# A nanobody interface with a Duganella HigA-family antidote protein

## The starting design

The target is a HigA-family addiction module antidote protein from an unclassified Duganella, possibly a single domain of it. The binder is a 123-residue nanobody (VHH).

Target sequence: MPRHPGEILREEFLAPLGMKPYALSKALHVAPSHINGILTEKRAITADTALRLARCFGGDPQSWLNLQQAYDLKMAAKAA

Starting nanobody: QVQLQESGGGLVQPGGSLRLSCAASGDISRFMAMGWYRQAPGHQRELVAVKPNNIEPNYTESVKGRFTISRDNARKMVYLQMNSLKPEDTAVYYCNALIWVFGGGTGRVYNYWGQGTQVTVSS

Backbone model:
């Protein structure tokens, strides 16, 4: 079952790094409310956010968009 | 594949210093983060210091101001400079690398560990 990208960011990135949401918002150069929206699973990962995450953590920004798409498809399938 | 090899542990008196080194195989610019954990007998393994790829290092509170993590990508090394060592710093220290793997509609971080190097702080 696909996880919301905010859960993955919280559990697989921030927790292992001991990083607080505010520190992430500073590293990404975005407002703290933007990050909190993602981490509480209320905001989707956009292309802009994916690029910023890849710049900070490395890797392919497409990976973040793929996670978002998998989640969105799963949720749409459940509503049908 | 990722391999990590620690060195630099030993016996040191309180107030002394040690520098731990960790040699990594492969292109460490693809690691999400590299860091150091430690585990004393009868205790859980704990984070000591972590250096995310393009973000400032993070340290556990008990070592702030005394320990410094640094990374040399050209030499594929990560270091932990430990100053003002205390008996409670006694532990096996593990080099750690975090690599993110995406697949199957999920993303997972994988931890790679070295074999550990013993640090003993005793008079």

Numbering is sequential along each chain and follows no antibody scheme. All structures and effects described here come from computation, with no laboratory measurement behind them.

In the starting model, binder M32 in CDR1 rests on target F13 and F57. In CDR2, V50 and P52 meet target L17, while I55 lies against target M19, A27, C56 and F57. Binder N54 hydrogen-bonds to the backbone of target R55 and C56, and binder N58 to that of target L17 and G18. In CDR3, W100 and F102 cover the target helix bearing S63 and L67, and V109 sits against target E12.

Each trial mutates the running best, initially this design, and is compared with it.

## CDR3 and the surface around target E12

Trial 1. The predicted binding outcome for W100F+V109T is a gain. Binder W100 lay against target F13, S63, W64 and L67, whereas the smaller phenylalanine settles against I8, E12 and F13. Threonine keeps valine's branched shape and its backbone hydrogen bond to target E12, but adds further hydrogen bonds to that residue and touches P16. CDR3 also reaches target R3. Either mutation could be responsible, and both enter the running best.

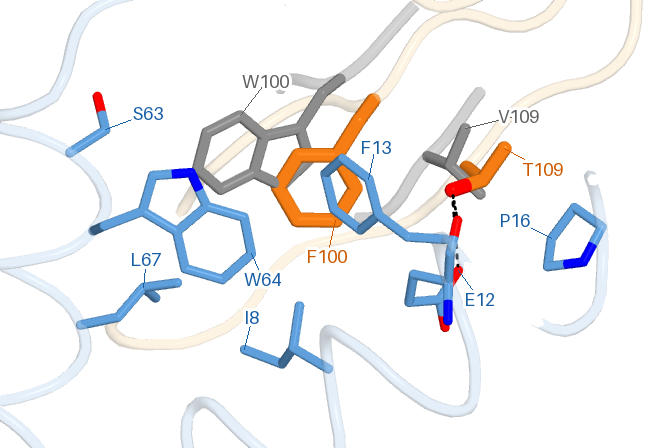
W100F+V109T with target I8, E12, F13, P16, S63, W64 and L67; close-ups show old side chains in gray, new ones in orange and target residues in blue. In every panel, a dashed line is a polar contact in that particular model; the text goes by what most predictions agree on, which may be fewer bonds.

Trial 2. When L98E is introduced into CDR3, predicted binding is weakened. Leucine rested on target P16, but glutamate only grazes P16 and L17, and binder M32 and T109 also lose packing. A carboxylate probably suits neither this nonpolar patch nor the nearby acidic target E12.

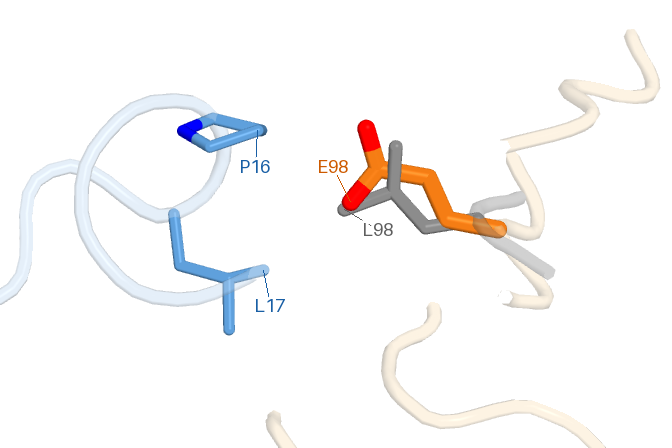
L98E with target P16 and L17.

Trial 3. In modelled binding, the F100W+G105S+T109V variant is impaired. Tryptophan gives up target I8 and E12 for L67, and valine makes none of threonine's hydrogen bonds to E12. Binder G105 had a backbone hydrogen bond with target R3, which serine only brushes. Two of these mutations reverse trial 1, so the loss agrees with that result, although G105S may contribute.

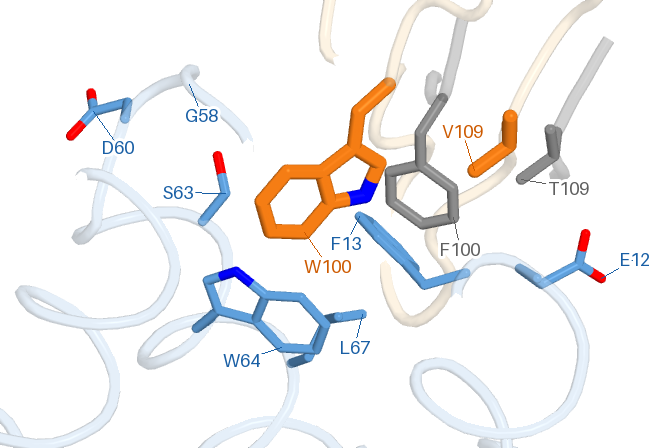
F100W and T109V with target residues including E12, F13, S63, W64 and L67.

Trial 4. For T106R in CDR3, the computed outcome is a loss. Threonine both touched and hydrogen-bonded to target R3, while arginine turns to target M1 and bonds to its backbone. Repulsion between the two arginines is a plausible cause.

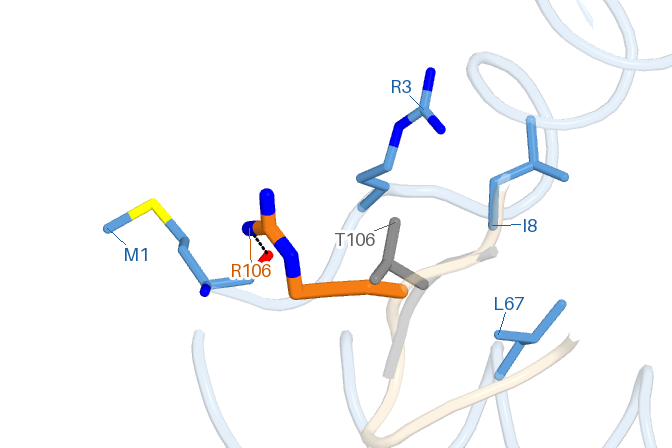
T106R with target M1, R3, I8 and L67.

## CDR1 and the flanks of CDR3

Trial 5. Introducing I28T into CDR1 leaves predicted binding essentially unchanged. Neither side chain makes a lasting contact with the target, which may explain the tolerance, although binder M32 and N53 lose some packing. The running best keeps I28.

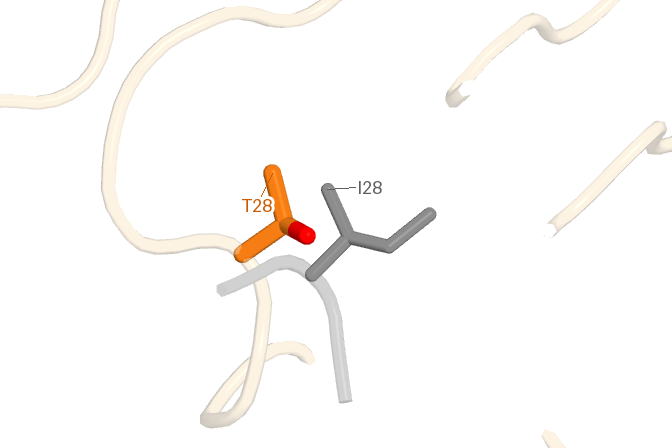
I28T, with no target residue close enough to be drawn.

Trial 6. The R108P variant is predicted to bind less well. Arginine only skimmed target E12, whereas proline lies against I8 and E12. Elsewhere some contacts form and others disappear, including that of binder F100 with target I8. Proline's rigid backbone may reshape CDR3 at a cost that its own packing does not repay.

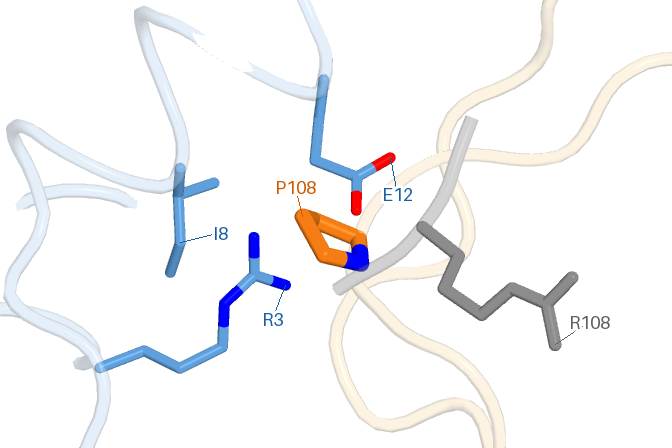
R108P with target R3, I8 and E12.

Trial 7. The predicted outcome for L98R is a large gain. Arginine rests on target P16 just as leucine did, and binder G107 and T109 actually lose hydrogen bonds, so the contacts do not explain the result. Given the loss with glutamate here, a positive charge near the target's acidic residues may help, though no salt bridge appears. R98 joins the running best.

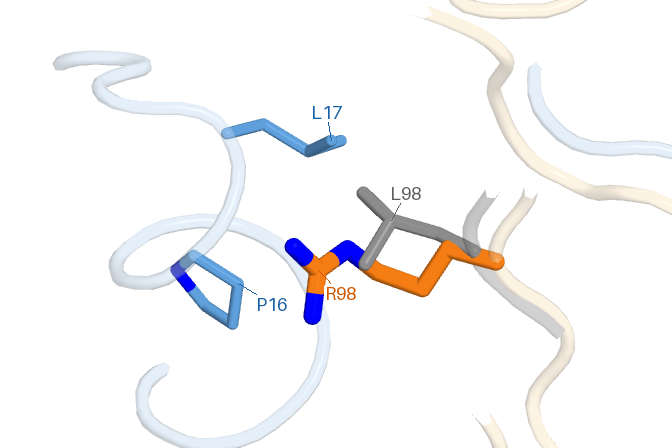
L98R with target P16 and L17.

## CDR2 and CDR3 around target P16 to M19

Trial 8. With F31I+N58E+R98T, predicted binding is greatly weakened. In CDR1, binder residue 31 loses a faint contact with target F57. Glutamate at binder position 58 cannot donate asparagine's hydrogen bonds to the backbone of target L17 and G18, and threonine at 98 no longer reaches target P16. Removing R98 is a likely contributor given trial 7, but the effects are not separated.

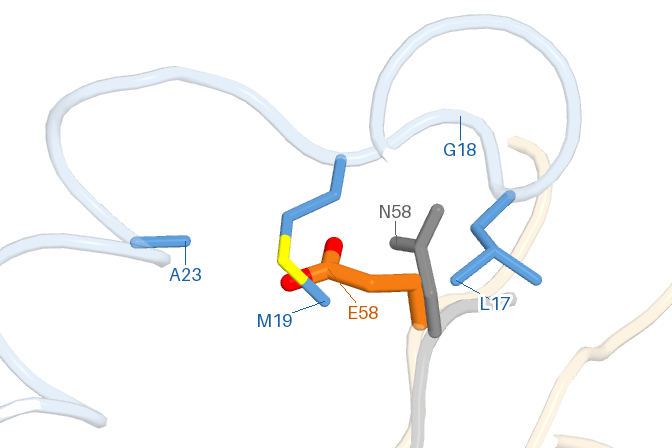
N58E with target L17, G18, M19 and A23.

Trial 9. In modelled binding, the N58M+F100L variant is severely impaired. Methionine trades the hydrogen bonds to target L17 and G18 for contact with M19. Leucine keeps target F13 but loses I8 and E12, suggesting that it fills less of the site than the aromatic ring. Hydrogen bonds gained elsewhere in CDR3 do not compensate, and either mutation may be at fault.

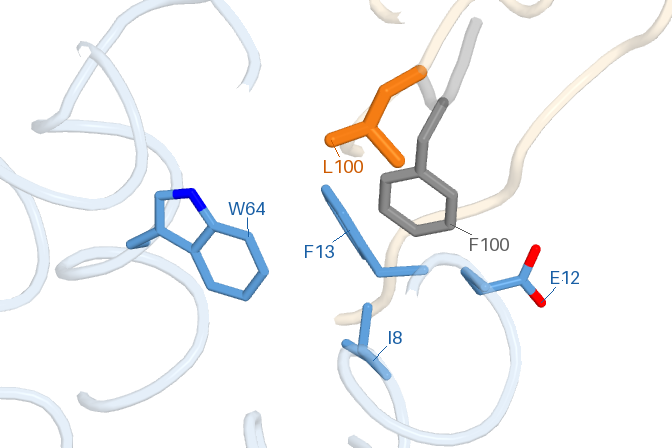
F100L with target I8, E12, F13 and W64.

Trial 10. The computed outcome for T109R is a loss. Threonine's hydrogen bond to target E12 gives way to a salt bridge. Although the charges are complementary, a long, flexible arginine may anchor the loop less well than a short hydroxyl-bearing side chain.

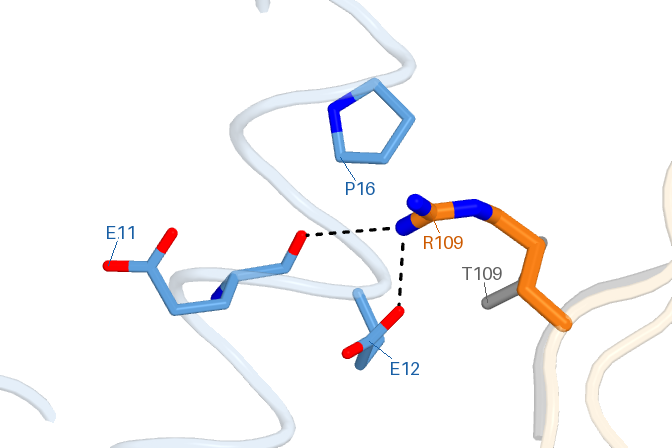
T109R with target E11, E12 and P16.

Trial 11. When M32I+I55A+F102V is introduced, predicted binding is improved. Binder M32 touched only target F13 in the running best, while isoleucine reaches F57 too. Alanine at binder position 55 gives up most of isoleucine's packing, but binder P52 now meets target M19 and F57. Valine at 102 keeps target S63 and L67, and binder F100 takes over the contact with W64 while leaving E12. Smaller side chains may let their neighbours seat better. All three mutations are carried forward, with no way to credit any one.

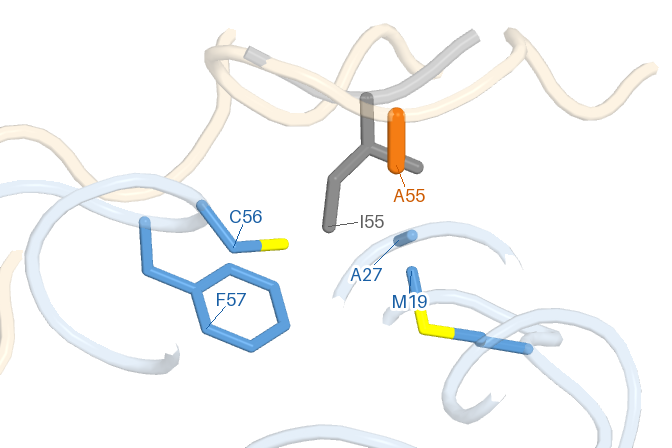
I55A with target M19, A27, C56 and F57.

Trial 12. The N58H+G107D variant is predicted to bind far less well. Histidine makes no stable contact where asparagine bonded to target L17 and G18. Aspartate retains glycine's backbone hydrogen bond to target R3 and touches L67, but binder P52, F100 and G105 each lose a contact. The unanchored histidine, or an acid beside a leucine in a less flexible loop, could account for the drop.

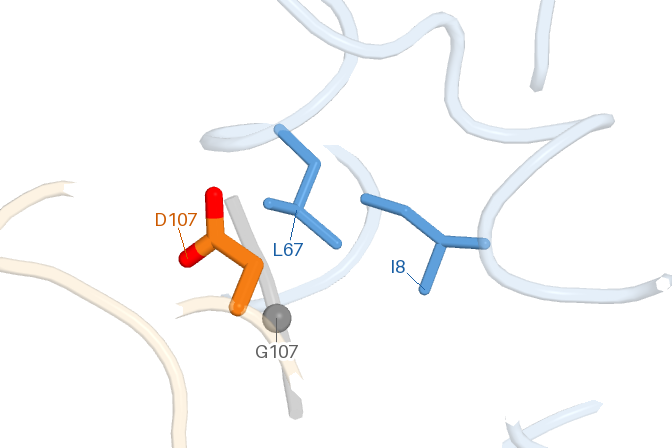
G107D with target I8 and L67.

Trial 13. For N58I, the predicted outcome is a wash. Isoleucine replaces the backbone hydrogen bonds with packing against target L17, G18 and M19. Those bonds therefore appear replaceable, and their absence alone is unlikely to explain trials 8, 9 and 12. The running best keeps N58.

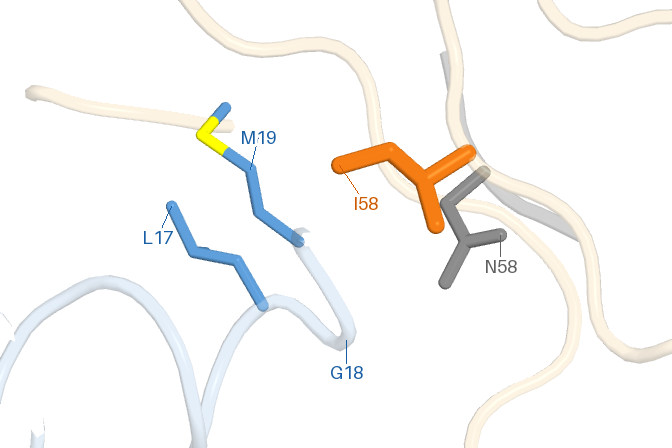
N58I with target L17, G18 and M19.

Trial 14. Introducing N58T+R98Y+V102I weakens predicted binding. Threonine merely rests on target G18, and isoleucine keeps valine's contacts with target S63 and L67. Tyrosine does more locally than arginine, touching target P16 and L17 and hydrogen-bonding to the P16 backbone. The loss would fit a benefit from charge at binder position 98, but the other mutations and lost CDR3 contacts cloud that reading.

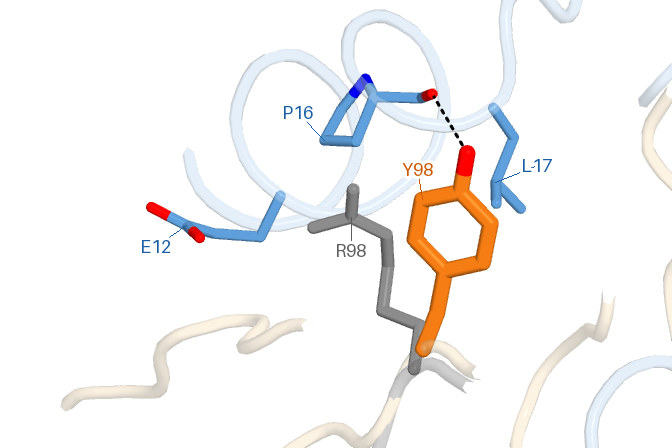
R98Y with target E12, P16 and L17.

## The CDR1 edge and the CDR3 loop

Trial 15. In modelled binding, the F31V+G103S variant is improved. Valine, like phenylalanine, only grazes target F57, and binder residue 103 has no lasting target contact before or after. Binder G105 and T106 lose hydrogen bonds to target R3, so the contacts offer no explanation. Both mutations enter the running best.

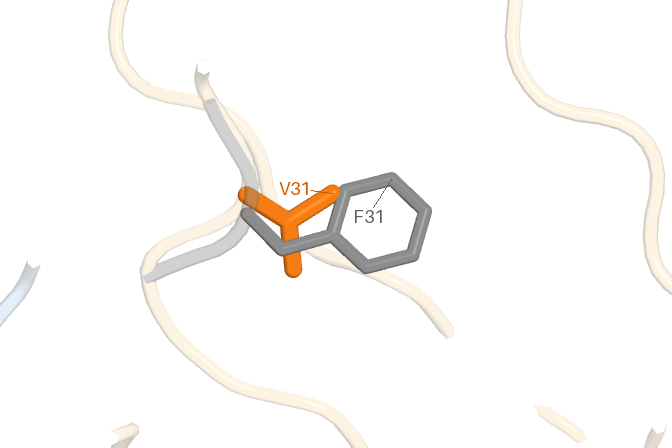
F31V, with no target residue close enough to be drawn.

Trial 16. The predicted outcome for R98F+F100Q is a large loss. Binder R98 rested on target P16, and F100 on target I8, F13 and W64. The variant cannot be placed on the target reliably, so its contacts are unknown. Removing the charge and putting a polar amide in a hydrophobic site could each contribute.

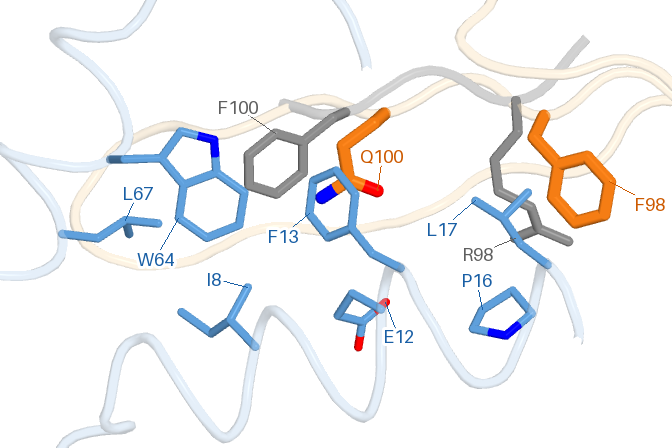
R98F+F100Q with target I8, E12, F13, P16, L17, W64 and L67.

Trial 17. With T109I, predicted binding is greatly weakened. Isoleucine still touches target E12 but makes none of threonine's hydrogen bonds to it, and binder G107 loses its bond to target R3. Since both side chains are branched, the result points to the hydroxyl, and perhaps threonine's smaller size, as what matters.

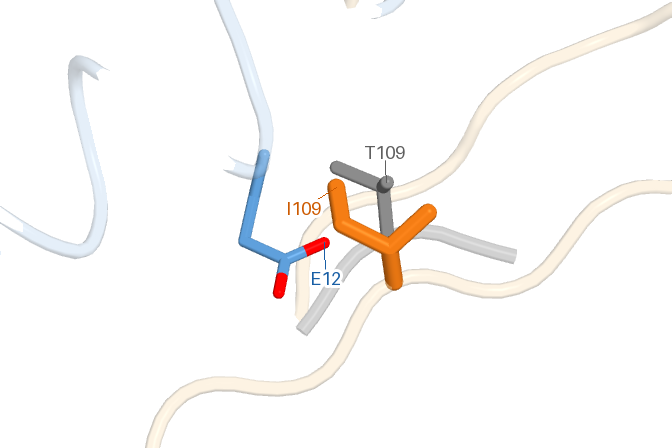
T109I with target E12.

## The resulting complex

The best design overall comes from trial 15 and carries F31V+M32I+I55A+L98R+W100F+F102V+G103S+V109T. It is predicted to bind far better than the start, with a confidently modelled interface.

Final nanobody: QVQLQESGGGLVQPGGSLRLSCAASGDISRVIAMGWYRQAPGHQRELVAVKPNNAEPNYTESVKGRFTISRDNARKMVYLQMNSLKPEDTAVYYCNARIFVVSGGTGRTYNYWGQGTQVTVSS

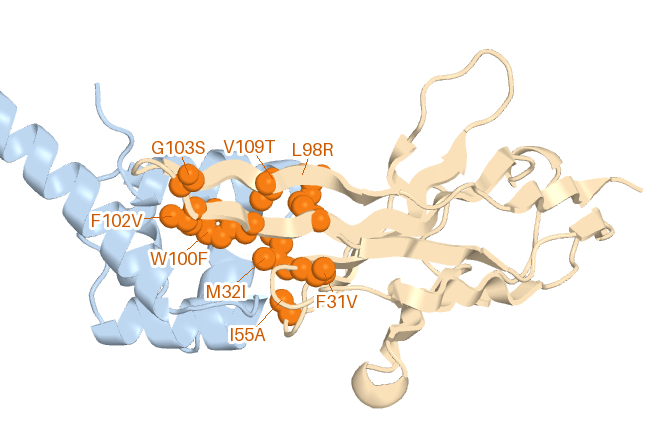
The whole final complex, with the target in pale blue, the binder in pale orange and side chains that differ from the start as orange spheres.

## What this target wants from a binder

The predictions favor hydrophobic packing bordered by hydrogen bonds. Binder F100 covers target I8, F13 and W64, binder I32 and P52 meet target F57, and binder A33 and V50 cover target L17. Phenylalanine at 100 and compact side chains at 55 and 102 look suitable, though these were tested only in combinations. Binder N53 and N54 bond to the target backbone from R55 to F57. At binder position 58, either asparagine's hydrogen bonds or isoleucine's packing serves the target loop around G18.

The clearest predicted preferences are arginine at binder position 98, beside target P16, and threonine at 109, hydrogen-bonded to target E12. The predictions disfavor glutamate at 98, arginine at 106 near target R3, proline at 108, and arginine or isoleucine at 109. A new contact, even a salt bridge, does not by itself mean better predicted binding.